Client: How can an antibody grip a site where helices crowded with arginine and glutamate lie beside nonpolar strand residues? My target is an anti-sigma factor antagonist from Actinomadura, possibly just one domain.

Target: MTSADRPAPPTGLSRERRPGATVVALRGELDMATAPALREALRIALRDPGALVVIDLADVTFCDASGLALLVGTRRRTEREGAAVVLAAPRPHLARLLEISGLDRYFSVHRTVEAAGLAGPGGGSAAA

Starting antibody Fv: VH: QVQLQQSAAELARPGASVKMSCKASGYTFTYHKMHWVKQRPGQGLEWIGYIYSLKDEIEYNQNFKDKTTLTADKSSSTAYMQLNSLTSEDSAVYYCARRGERRNSFYWGQGTLVTVSA VL: DIVLTQSPASLAVSLGQRATISCRASESVSEDGDSYLNWFQQTPGQPPKLLIYGASNLNSGVPARFSGSGSGTDFSLNIHPMEEDDTAMYFCQQHYDSALTFGGGTKLEIK

Co-folded model of the target and the binder:
Amino acid sequence: MTSADRPAPPTGLSRERRPGATVVALRGELDMATAPALREALRIALRDPGALVVIDLADVTFCDASGLALLVGTRRRTEREGAAVVLAAPRPHLARLLEISGLDRYFSVHRTVEAAGLAGPGGGSAAA
Amino acid sequence: QVQLQQSAAELARPGASVKMSCKASGYTFTYHKMHWVKQRPGQGLEWIGYIYSLKDEIEYNQNFKDKTTLTADKSSSTAYMQLNSLTSEDSAVYYCARRGERRNSFYWGQGTLVTVSA
Amino acid sequence: DIVLTQSPASLAVSLGQRATISCRASESVSEDGDSYLNWFQQTPGQPPKLLIYGASNLNSGVPARFSGSGSGTDFSLNIHPMEEDDTAMYFCQQHYDSALTFGGGTKLEIK
Repeated sequence: MTSADRPAPPTGLSRERRPGATVVALRGELDMATAPALREALRIALRDPGALVVIDLADVTFCDASGLALLVGTRRRTEREGAAVVLAAPRPHLARLLEISGLDRYFSVHRTVEAAGLAGPGGGSAAA
Repeated sequence: QVQLQQSAAELARPGASVKMSCKASGYTFTYHKMHWVKQRPGQGLEWIGYIYSLKDEIEYNQNFKDKTTLTADKSSSTAYMQLNSLTSEDSAVYYCARRGERRNSFYWGQGTLVTVSA
Repeated sequence: DIVLTQSPASLAVSLGQRATISCRASESVSEDGDSYLNWFQQTPGQPPKLLIYGASNLNSGVPARFSGSGSGTDFSLNIHPMEEDDTAMYFCQQHYDSALTFGGGTKLEIK
């Protein structure tokens, strides 16, 4: 099945703050053309992210090596801020790409955002 | 409140092994790397390595790779460090430490003193 | 591996004067305008205390006489005016990569 018969969602992201966590939903294509703008949007969206960042991949329709590098760079930057990063809901083609590249060992990958956001007992919010 | 409570001081003979603990509370243990740091009396701080329970990831400073073993028990939120083949050079205070969720926070345990004497 | 080199190893400063401690990284610890370089103070028998984060940001509760500057590979900690309570060891520490490496430390004393 090709993607030629289905319109791609517009490339972008949205952010949702939750107690002790930030969910960022990526959409569209993660490639050389989109990665620079997405990297900057992620940098801004993930300032002061709480204890956990969930990157929701449910609406990502394409990802190549530049897209994988974007995800890796996002983990590195977010960990410098003191937060954990997990991936949620990759479509089958992206899930396979993560497996082939070995990044399924580098990332904690969850089937749904809710499973990712609830991975740790005792809640994610820190008393400040 | 984040707290890192370390086990009591250890007195050991050369050639032995000791295992110390760092019990974490006040946060989700698996979300954060637990670092270990050595400080000999009057000396600087040496990074030993970390354990990251979310992905079962361990990284060692190369100088400590053959000296130390890092483990953790997720159910008790406790990190462990074992020192092997002790010599007098291993006599030091050992800290567990964790970066906070913000750049302006960093948490240290109180330290575990290890004394290696014949 | 990133190596941090502090200088001087020891410094004696008269009350009220300026103390300056430098830290040089073997490779950049800065990216996108952010520096991943901290300064810690340590008194004997206690764990280190975070003074400065992000090279130049004063941590909560730290007196304004402490300041930090620098980017890339070259950083400085300044204390002005020097007070008796500032007698301690001072360490720079980077967290740009996965390691938490420290400078060798500077012993600061009142002259």

Consultant: It must reconcile charge pairing with close packing. All structures and binding effects here are computed, not measured. H: and L: mark the antibody's heavy and light chains, target residues have no prefix, and numbering is sequential along each chain.

Client: H:Tyr31 rests against Leu52 and Ala84, while H:Leu54 grazes Ala84, Val85, Val86 and Ser108. Tell me if H:Tyr31 to Ile with H:Leu54 to Ser compromises binding.

Consultant: Yes, predicted binding is compromised. H:Ile31 loses Leu52, and H:Ser54 only brushes Ser108. The smaller side chains probably cover less nonpolar surface.

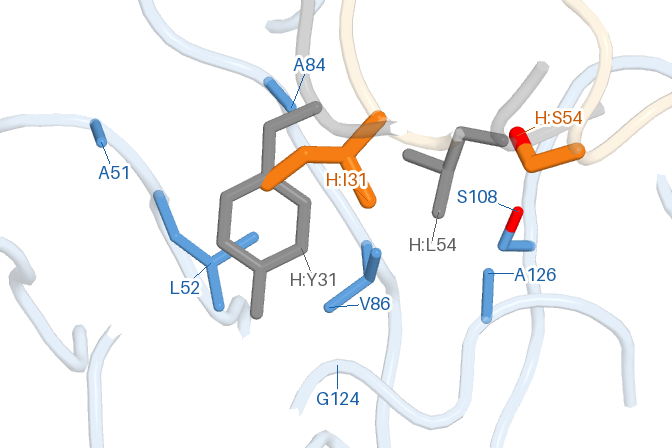
H:Tyr31 to Ile and H:Leu54 to Ser near Leu52, Ala84 and Ser108, with old side chains gray, new ones orange and target residues blue. Here and below, any dashes link polar atoms that lie close in one sampled model; the text goes by what most predictions agree on, which may be fewer bonds.

Client: L:Tyr36 lies against Arg80. Does L:Tyr36 to Asn, with H:Leu54 to Pro by the strands, tighten or loosen the modelled complex?

Consultant: It loosens the modelled complex. H:Pro54 only skims Ser108. L:Asn36 still meets Arg80, but the antibody shifts, losing the hydrogen bond from H:His32 to Gly82 as H:Tyr31 trades Ala84 for Ala119. Proline may distort its loop.

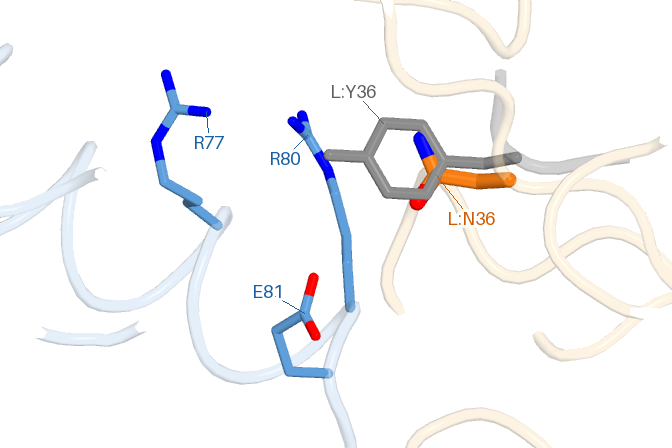
L:Tyr36 to Asn beside Arg77, Arg80 and Glu81.

Client: H:Tyr52 lightly contacts Arg75, Glu79, Ala84 and Val85. What is the net effect of H:Tyr52 to Phe with H:Leu54 to Ser?

Consultant: A net loss in predicted binding. Both positions lose touch with Ala84 and Val85, and the H:His32 bond disappears. Poorer strand coverage is a likely cause.

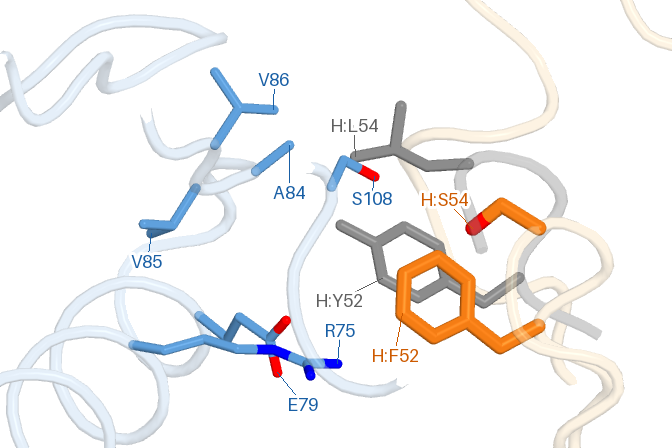
H:Tyr52 to Phe and H:Leu54 to Ser near Glu79, Ala84 and Val85.

Client: H:Arg102 forms a salt bridge with Asp48. Tell me if H:Arg102 to Pro, with L:Tyr36 to Asn beside Arg80, compromises binding.

Consultant: Yes, it is predicted to. H:Pro102 has no lasting contact, L:Asn36 hardly reaches Arg80, and the H:His32 bond goes. A stiffer loop or thinner cover over Arg80 could be responsible.

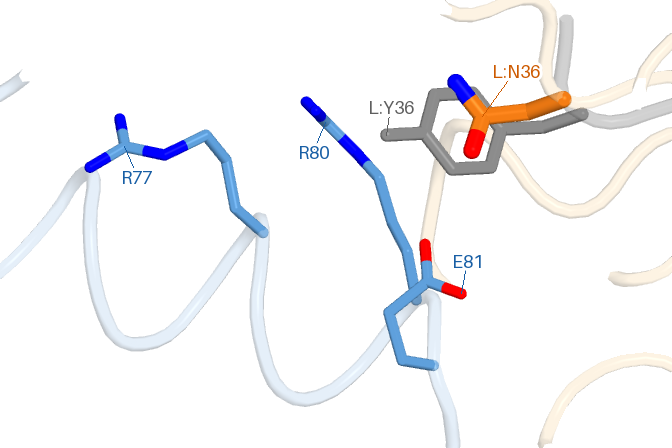
L:Tyr36 to Asn with Arg77, Arg80 and Glu81.

Client: H:Arg103 pairs with Glu81 but sits near positive Arg47. L:Tyr96 lies against Arg80 and hydrogen-bonds to it through its own backbone. Do H:Arg103 to Ala and L:Tyr96 to Thr tighten or loosen the complex?

Consultant: They loosen it in the model. H:Ala103 cannot form the salt bridge, and L:Thr96 keeps only the backbone bond. These losses apparently outweigh new contact between H:Tyr31 and Ala119.

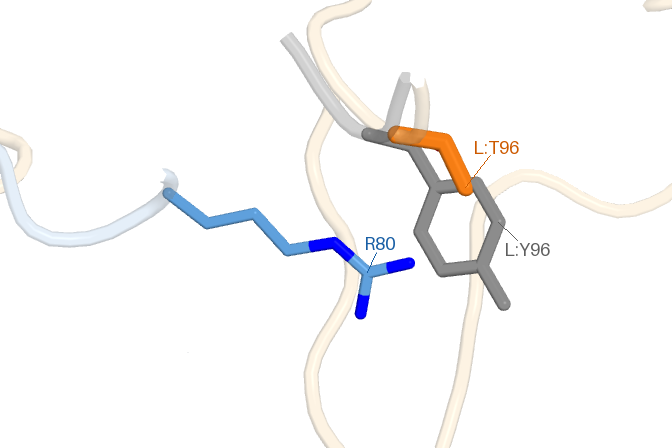
L:Tyr96 to Thr beside Arg80.

Client: H:Lys55 lies along Arg105 through Ser108 and hydrogen-bonds to the backbones of Asp104, Arg105 and Phe107. What is the net effect of H:Lys55 to Leu, with L:Tyr36 to Glu beside Arg80?

Consultant: A predicted net loss. H:Leu55 retains much of the packing without the hydrogen bonds. L:Glu36 still meets Arg80, but H:Arg103 loses its bridge to Glu81. The missing polar contacts may explain it.

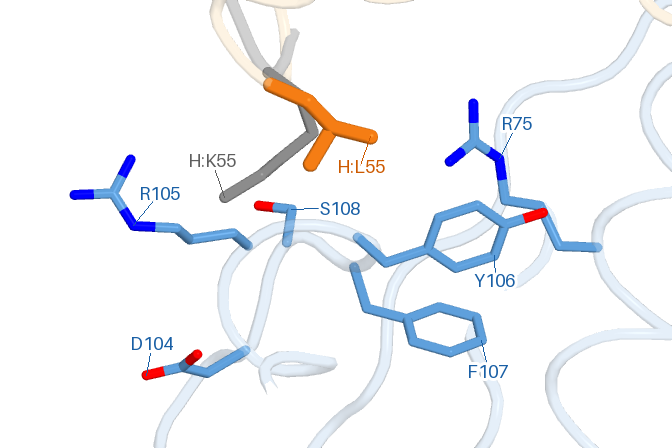
H:Lys55 to Leu near Asp104, Arg105 and Phe107.

Client: H:Thr28 grazes Gly123, and H:Glu57 pairs with Arg75. Tell me if H:Thr28 to Asn with H:Glu57 to Tyr compromises binding.

Consultant: Yes, computed binding weakens, so the starting design remains the current lead. H:Asn28 brushes Ala127, H:Tyr57 finds no steady partner, and H:Tyr31 leaves Ala84. Losing the salt bridge probably matters.

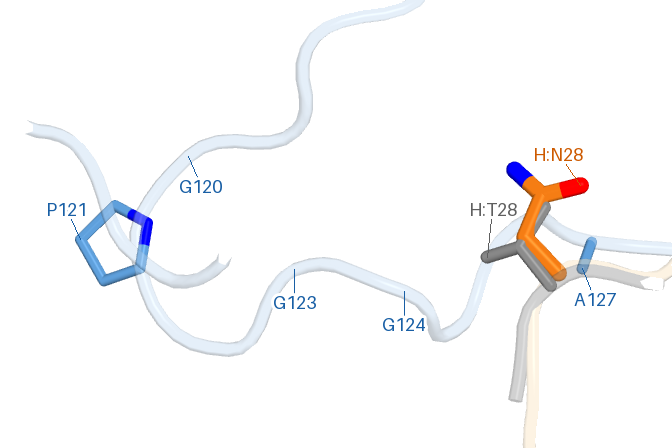
H:Thr28 to Asn near Gly123 and Ala127.

Client: Return to the residues facing Asp48 and Arg80. Do H:Arg102 to Gly and L:Tyr96 to Phe tighten or loosen the complex?

Consultant: They tighten the modelled complex, and this variant becomes the current lead. The Asp48 bridge and H:His32 bond go, but H:Gly102 bonds backbone to backbone with Glu81, and L:Phe96 preserves the Arg80 contacts. Glycine's flexibility may let the loop settle, though neither swap is isolated.

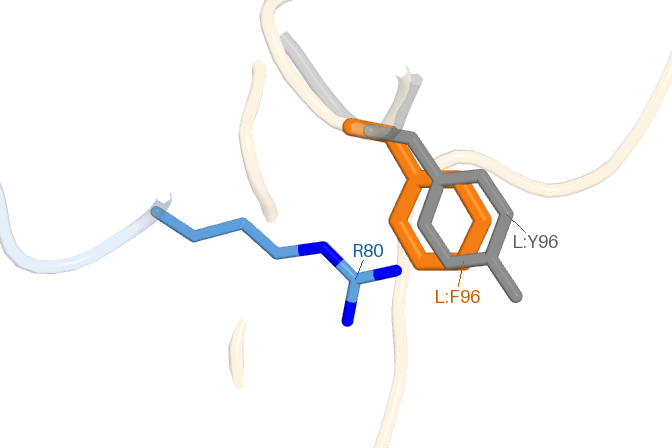
L:Tyr96 to Phe beside Arg80.

Client: H:Leu54 now rests on Ser108, and H:Lys55 bonds to the Asp104 and Phe107 backbones. What is the net effect of H:Leu54 to Ile with H:Lys55 to His?

Consultant: A net gain in predicted binding, so both carry forward. H:Ile54 nestles against Ala84 and Val86, its backbone bonding to Ser108. H:His55 meets Arg75 and Phe107 and hydrogen-bonds to Ser108 and the Tyr106 backbone, while H:Tyr52 closes onto Ala84. The pair seems to improve nonpolar fit while still satisfying polar groups.

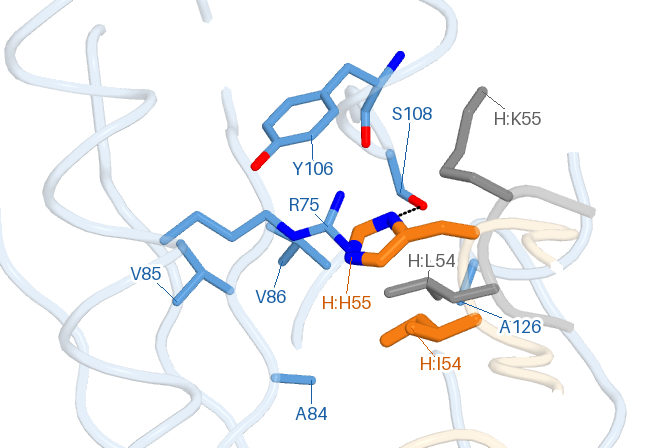
H:Leu54 to Ile and H:Lys55 to His near Arg75, Ala84, Val86 and Ser108.

Client: H:Arg99 lies against Arg80 and bonds to the Glu79 and Arg80 backbones, while H:Glu57 still pairs with Arg75. Tell me if H:Glu57 to Trp with H:Arg99 to Tyr compromises binding.

Consultant: Yes, in the prediction it does. H:Tyr99 keeps the Arg80 contacts and reaches Gly82, but H:Trp57 merely grazes Arg105. The broken Arg75 bridge is again a plausible cost.

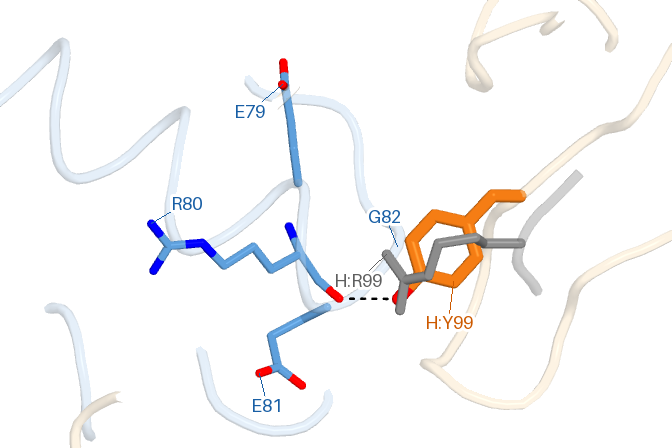
H:Arg99 to Tyr beside Glu79, Arg80 and Gly82.

Client: H:Ile54 covers Ala84 and Val86, and H:His55 sits against Arg75 and Phe107. Do H:Ile54 to Trp and H:His55 to Trp tighten or loosen the complex?

Consultant: They loosen the modelled complex greatly. H:Trp54 makes only glancing contacts, H:Trp55 leans on Ser108, and both positions lose their hydrogen bonds. The rings together are probably too bulky.

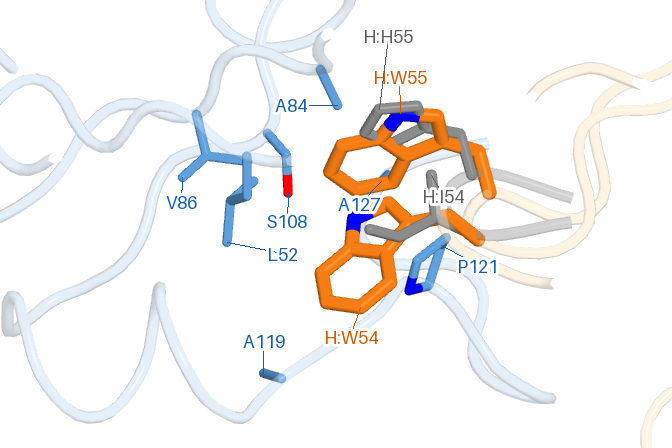
H:Ile54 to Trp and H:His55 to Trp near Ala84, Val86 and Ser108, with the old binder overlaid on the new pose.

Client: H:Ser53 has no stable target contact, while H:Arg99 holds the Glu79 and Arg80 backbones. What is the net effect of H:Ser53 to Thr with H:Arg99 to Leu?

Consultant: A predicted net gain, and both join the current lead. H:Leu99 gives up those bonds but fits against Arg80 and Gly82. H:His32 regains its Gly82 bond, although L:Asp34 now sits near like-charged Glu81. Removing positive charge beside Arg80 may help. H:Thr53 makes no steady contact, so its contribution is unclear.

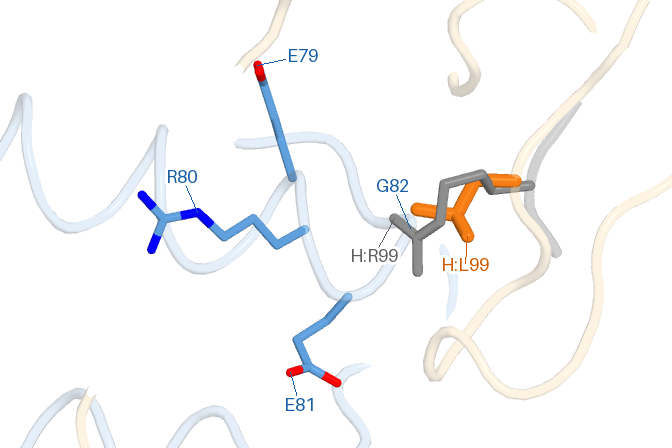
H:Arg99 to Leu beside Glu79, Arg80 and Gly82.

Client: H:Lys33 pairs with Glu79, and H:Tyr52 presses against Glu79 and Ala84. Tell me if H:Lys33 to Asn with H:Tyr52 to Phe compromises binding.

Consultant: Yes, predicted binding suffers severely. The antibody cannot be placed reliably, so its new contacts are unknown. Removing Glu79's charge partner is one possible cause.

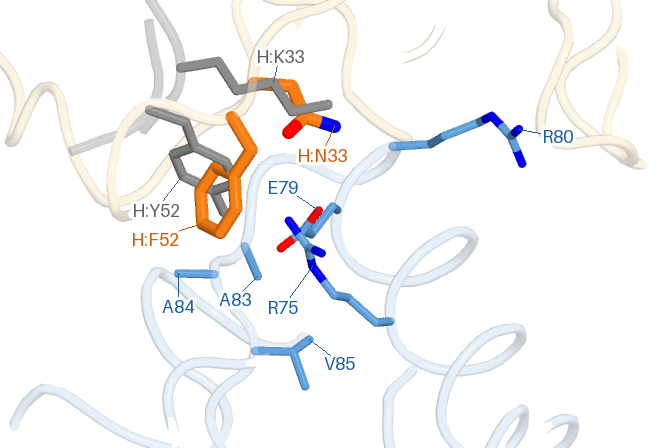
H:Lys33 to Asn and H:Tyr52 to Phe near Arg75, Glu79 and Ala84.

Client: H:Gly100 skims Glu81 and Gly82, and L:Tyr36 still flanks Arg80. Do H:Gly100 to Asn and L:Tyr36 to Lys tighten or loosen the complex?

Consultant: They loosen it sharply in the model. H:Asn100 bonds backbone to backbone with Gly82, and L:Lys36 adds a bridge to Glu81. However, H:Leu99 loses its packing and H:Glu101 leaves Gly50, suggesting that the new bonds come at the expense of loop fit.

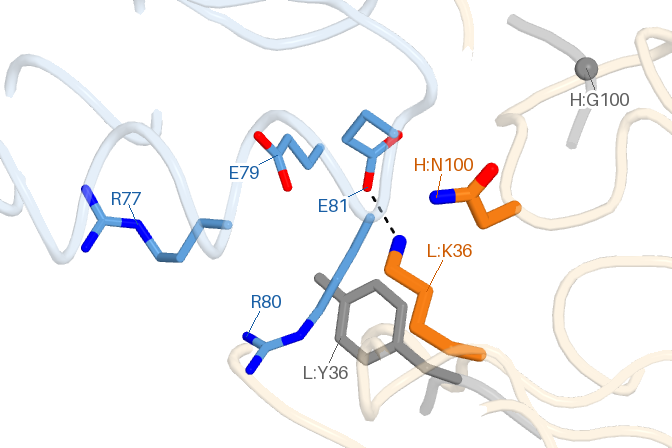
H:Gly100 to Asn and L:Tyr36 to Lys near Arg80 and Glu81.

Client: With H:Ile54 on Ala84 and Val86 and H:Glu57 paired with Arg75, what is the net effect of H:Ile54 to Val plus H:Glu57 to Gly?

Consultant: A net loss in computed binding. H:Val54 scarcely reaches the strand, the salt bridge vanishes, and H:His55 loses a bond to Ser108. Shorter reach and lost charge could both contribute.

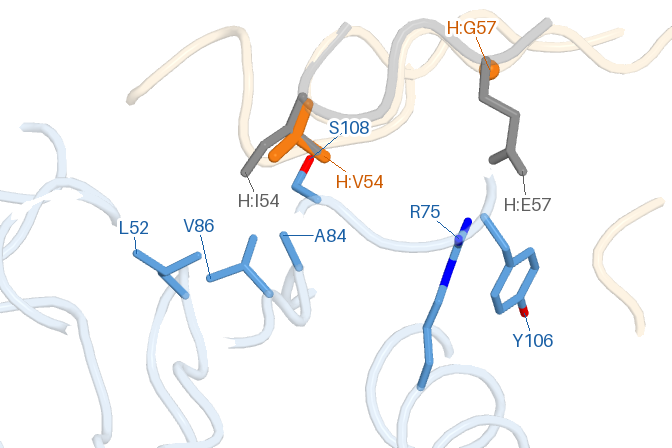
H:Ile54 to Val and H:Glu57 to Gly near Arg75, Ala84 and Val86.

Client: L:Asp34 sits near Glu81, and L:Phe96 holds Arg80. Tell me if L:Asp34 to Pro with L:Phe96 to Asp compromises binding.

Consultant: Yes, expected binding falls steeply. L:Pro34 has no lasting contact, L:Asp96 only brushes Arg80, and L:Glu31 and L:Asp32 lose their bridges to Arg39. Lost ring packing and a reshaped loop probably outweigh any relief of repulsion.

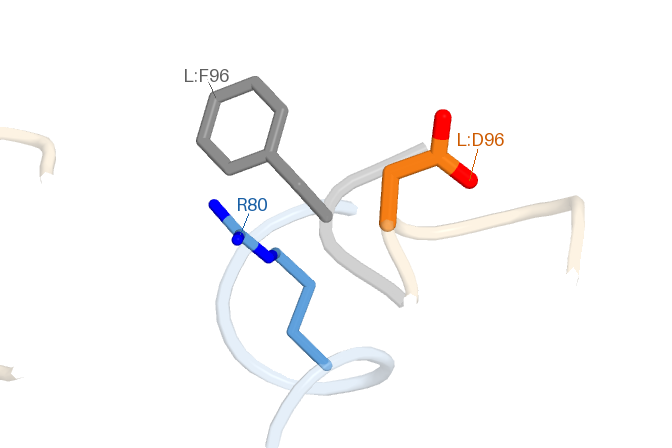
L:Phe96 to Asp beside Arg80.

Client: Which design comes out best overall?

Consultant: The one combining H:Ser53 to Thr, H:Leu54 to Ile, H:Lys55 to His, H:Arg99 to Leu, H:Arg102 to Gly and L:Tyr96 to Phe. It is predicted to bind far better than the start, with a confidently modelled interface.

Final design: VH: QVQLQQSAAELARPGASVKMSCKASGYTFTYHKMHWVKQRPGQGLEWIGYIYTIHDEIEYNQNFKDKTTLTADKSSSTAYMQLNSLTSEDSAVYYCARLGEGRNSFYWGQGTLVTVSA VL: DIVLTQSPASLAVSLGQRATISCRASESVSEDGDSYLNWFQQTPGQPPKLLIYGASNLNSGVPARFSGSGSGTDFSLNIHPMEEDDTAMYFCQQHFDSALTFGGGTKLEIK

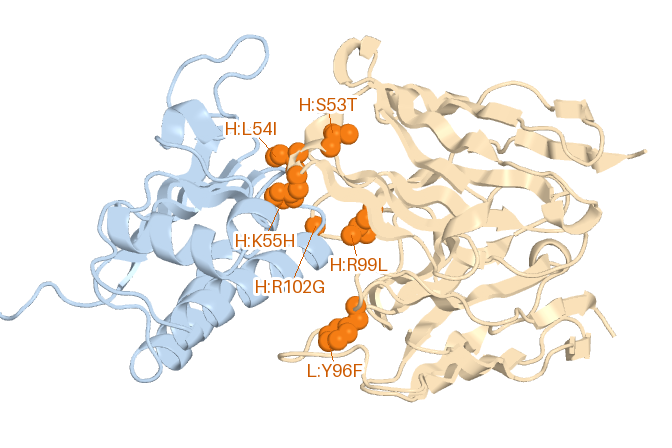
The whole final complex, with the target pale blue, the binder pale orange and side chains changed from the start as orange spheres.

Client: What does this target want from a binder?

Consultant: On the helices, the predictions favor complementary charges: H:Lys33 for Glu79, H:Glu57 for Arg75, H:Arg103 for Glu81, and L:Glu31 and L:Asp32 for Arg39. Arg80 also pairs with L:Glu31, but otherwise suits uncharged packing from H:Leu99 and the rings of L:Tyr36 and L:Phe96.

Toward the strands, they favor aromatic H:Tyr31 and H:Tyr52, a medium-sized nonpolar H:Ile54, and a compact hydrogen-bonding H:His55. Flexible H:Gly100 and H:Gly102 appear to suit the loop facing Glu81.

They disfavor stripping those charge partners, shrinking H:Ile54, crowding it and H:His55 with tryptophans, or adding proline at the loop positions tried. Because every swap comes paired with another, each single-position preference remains an inference.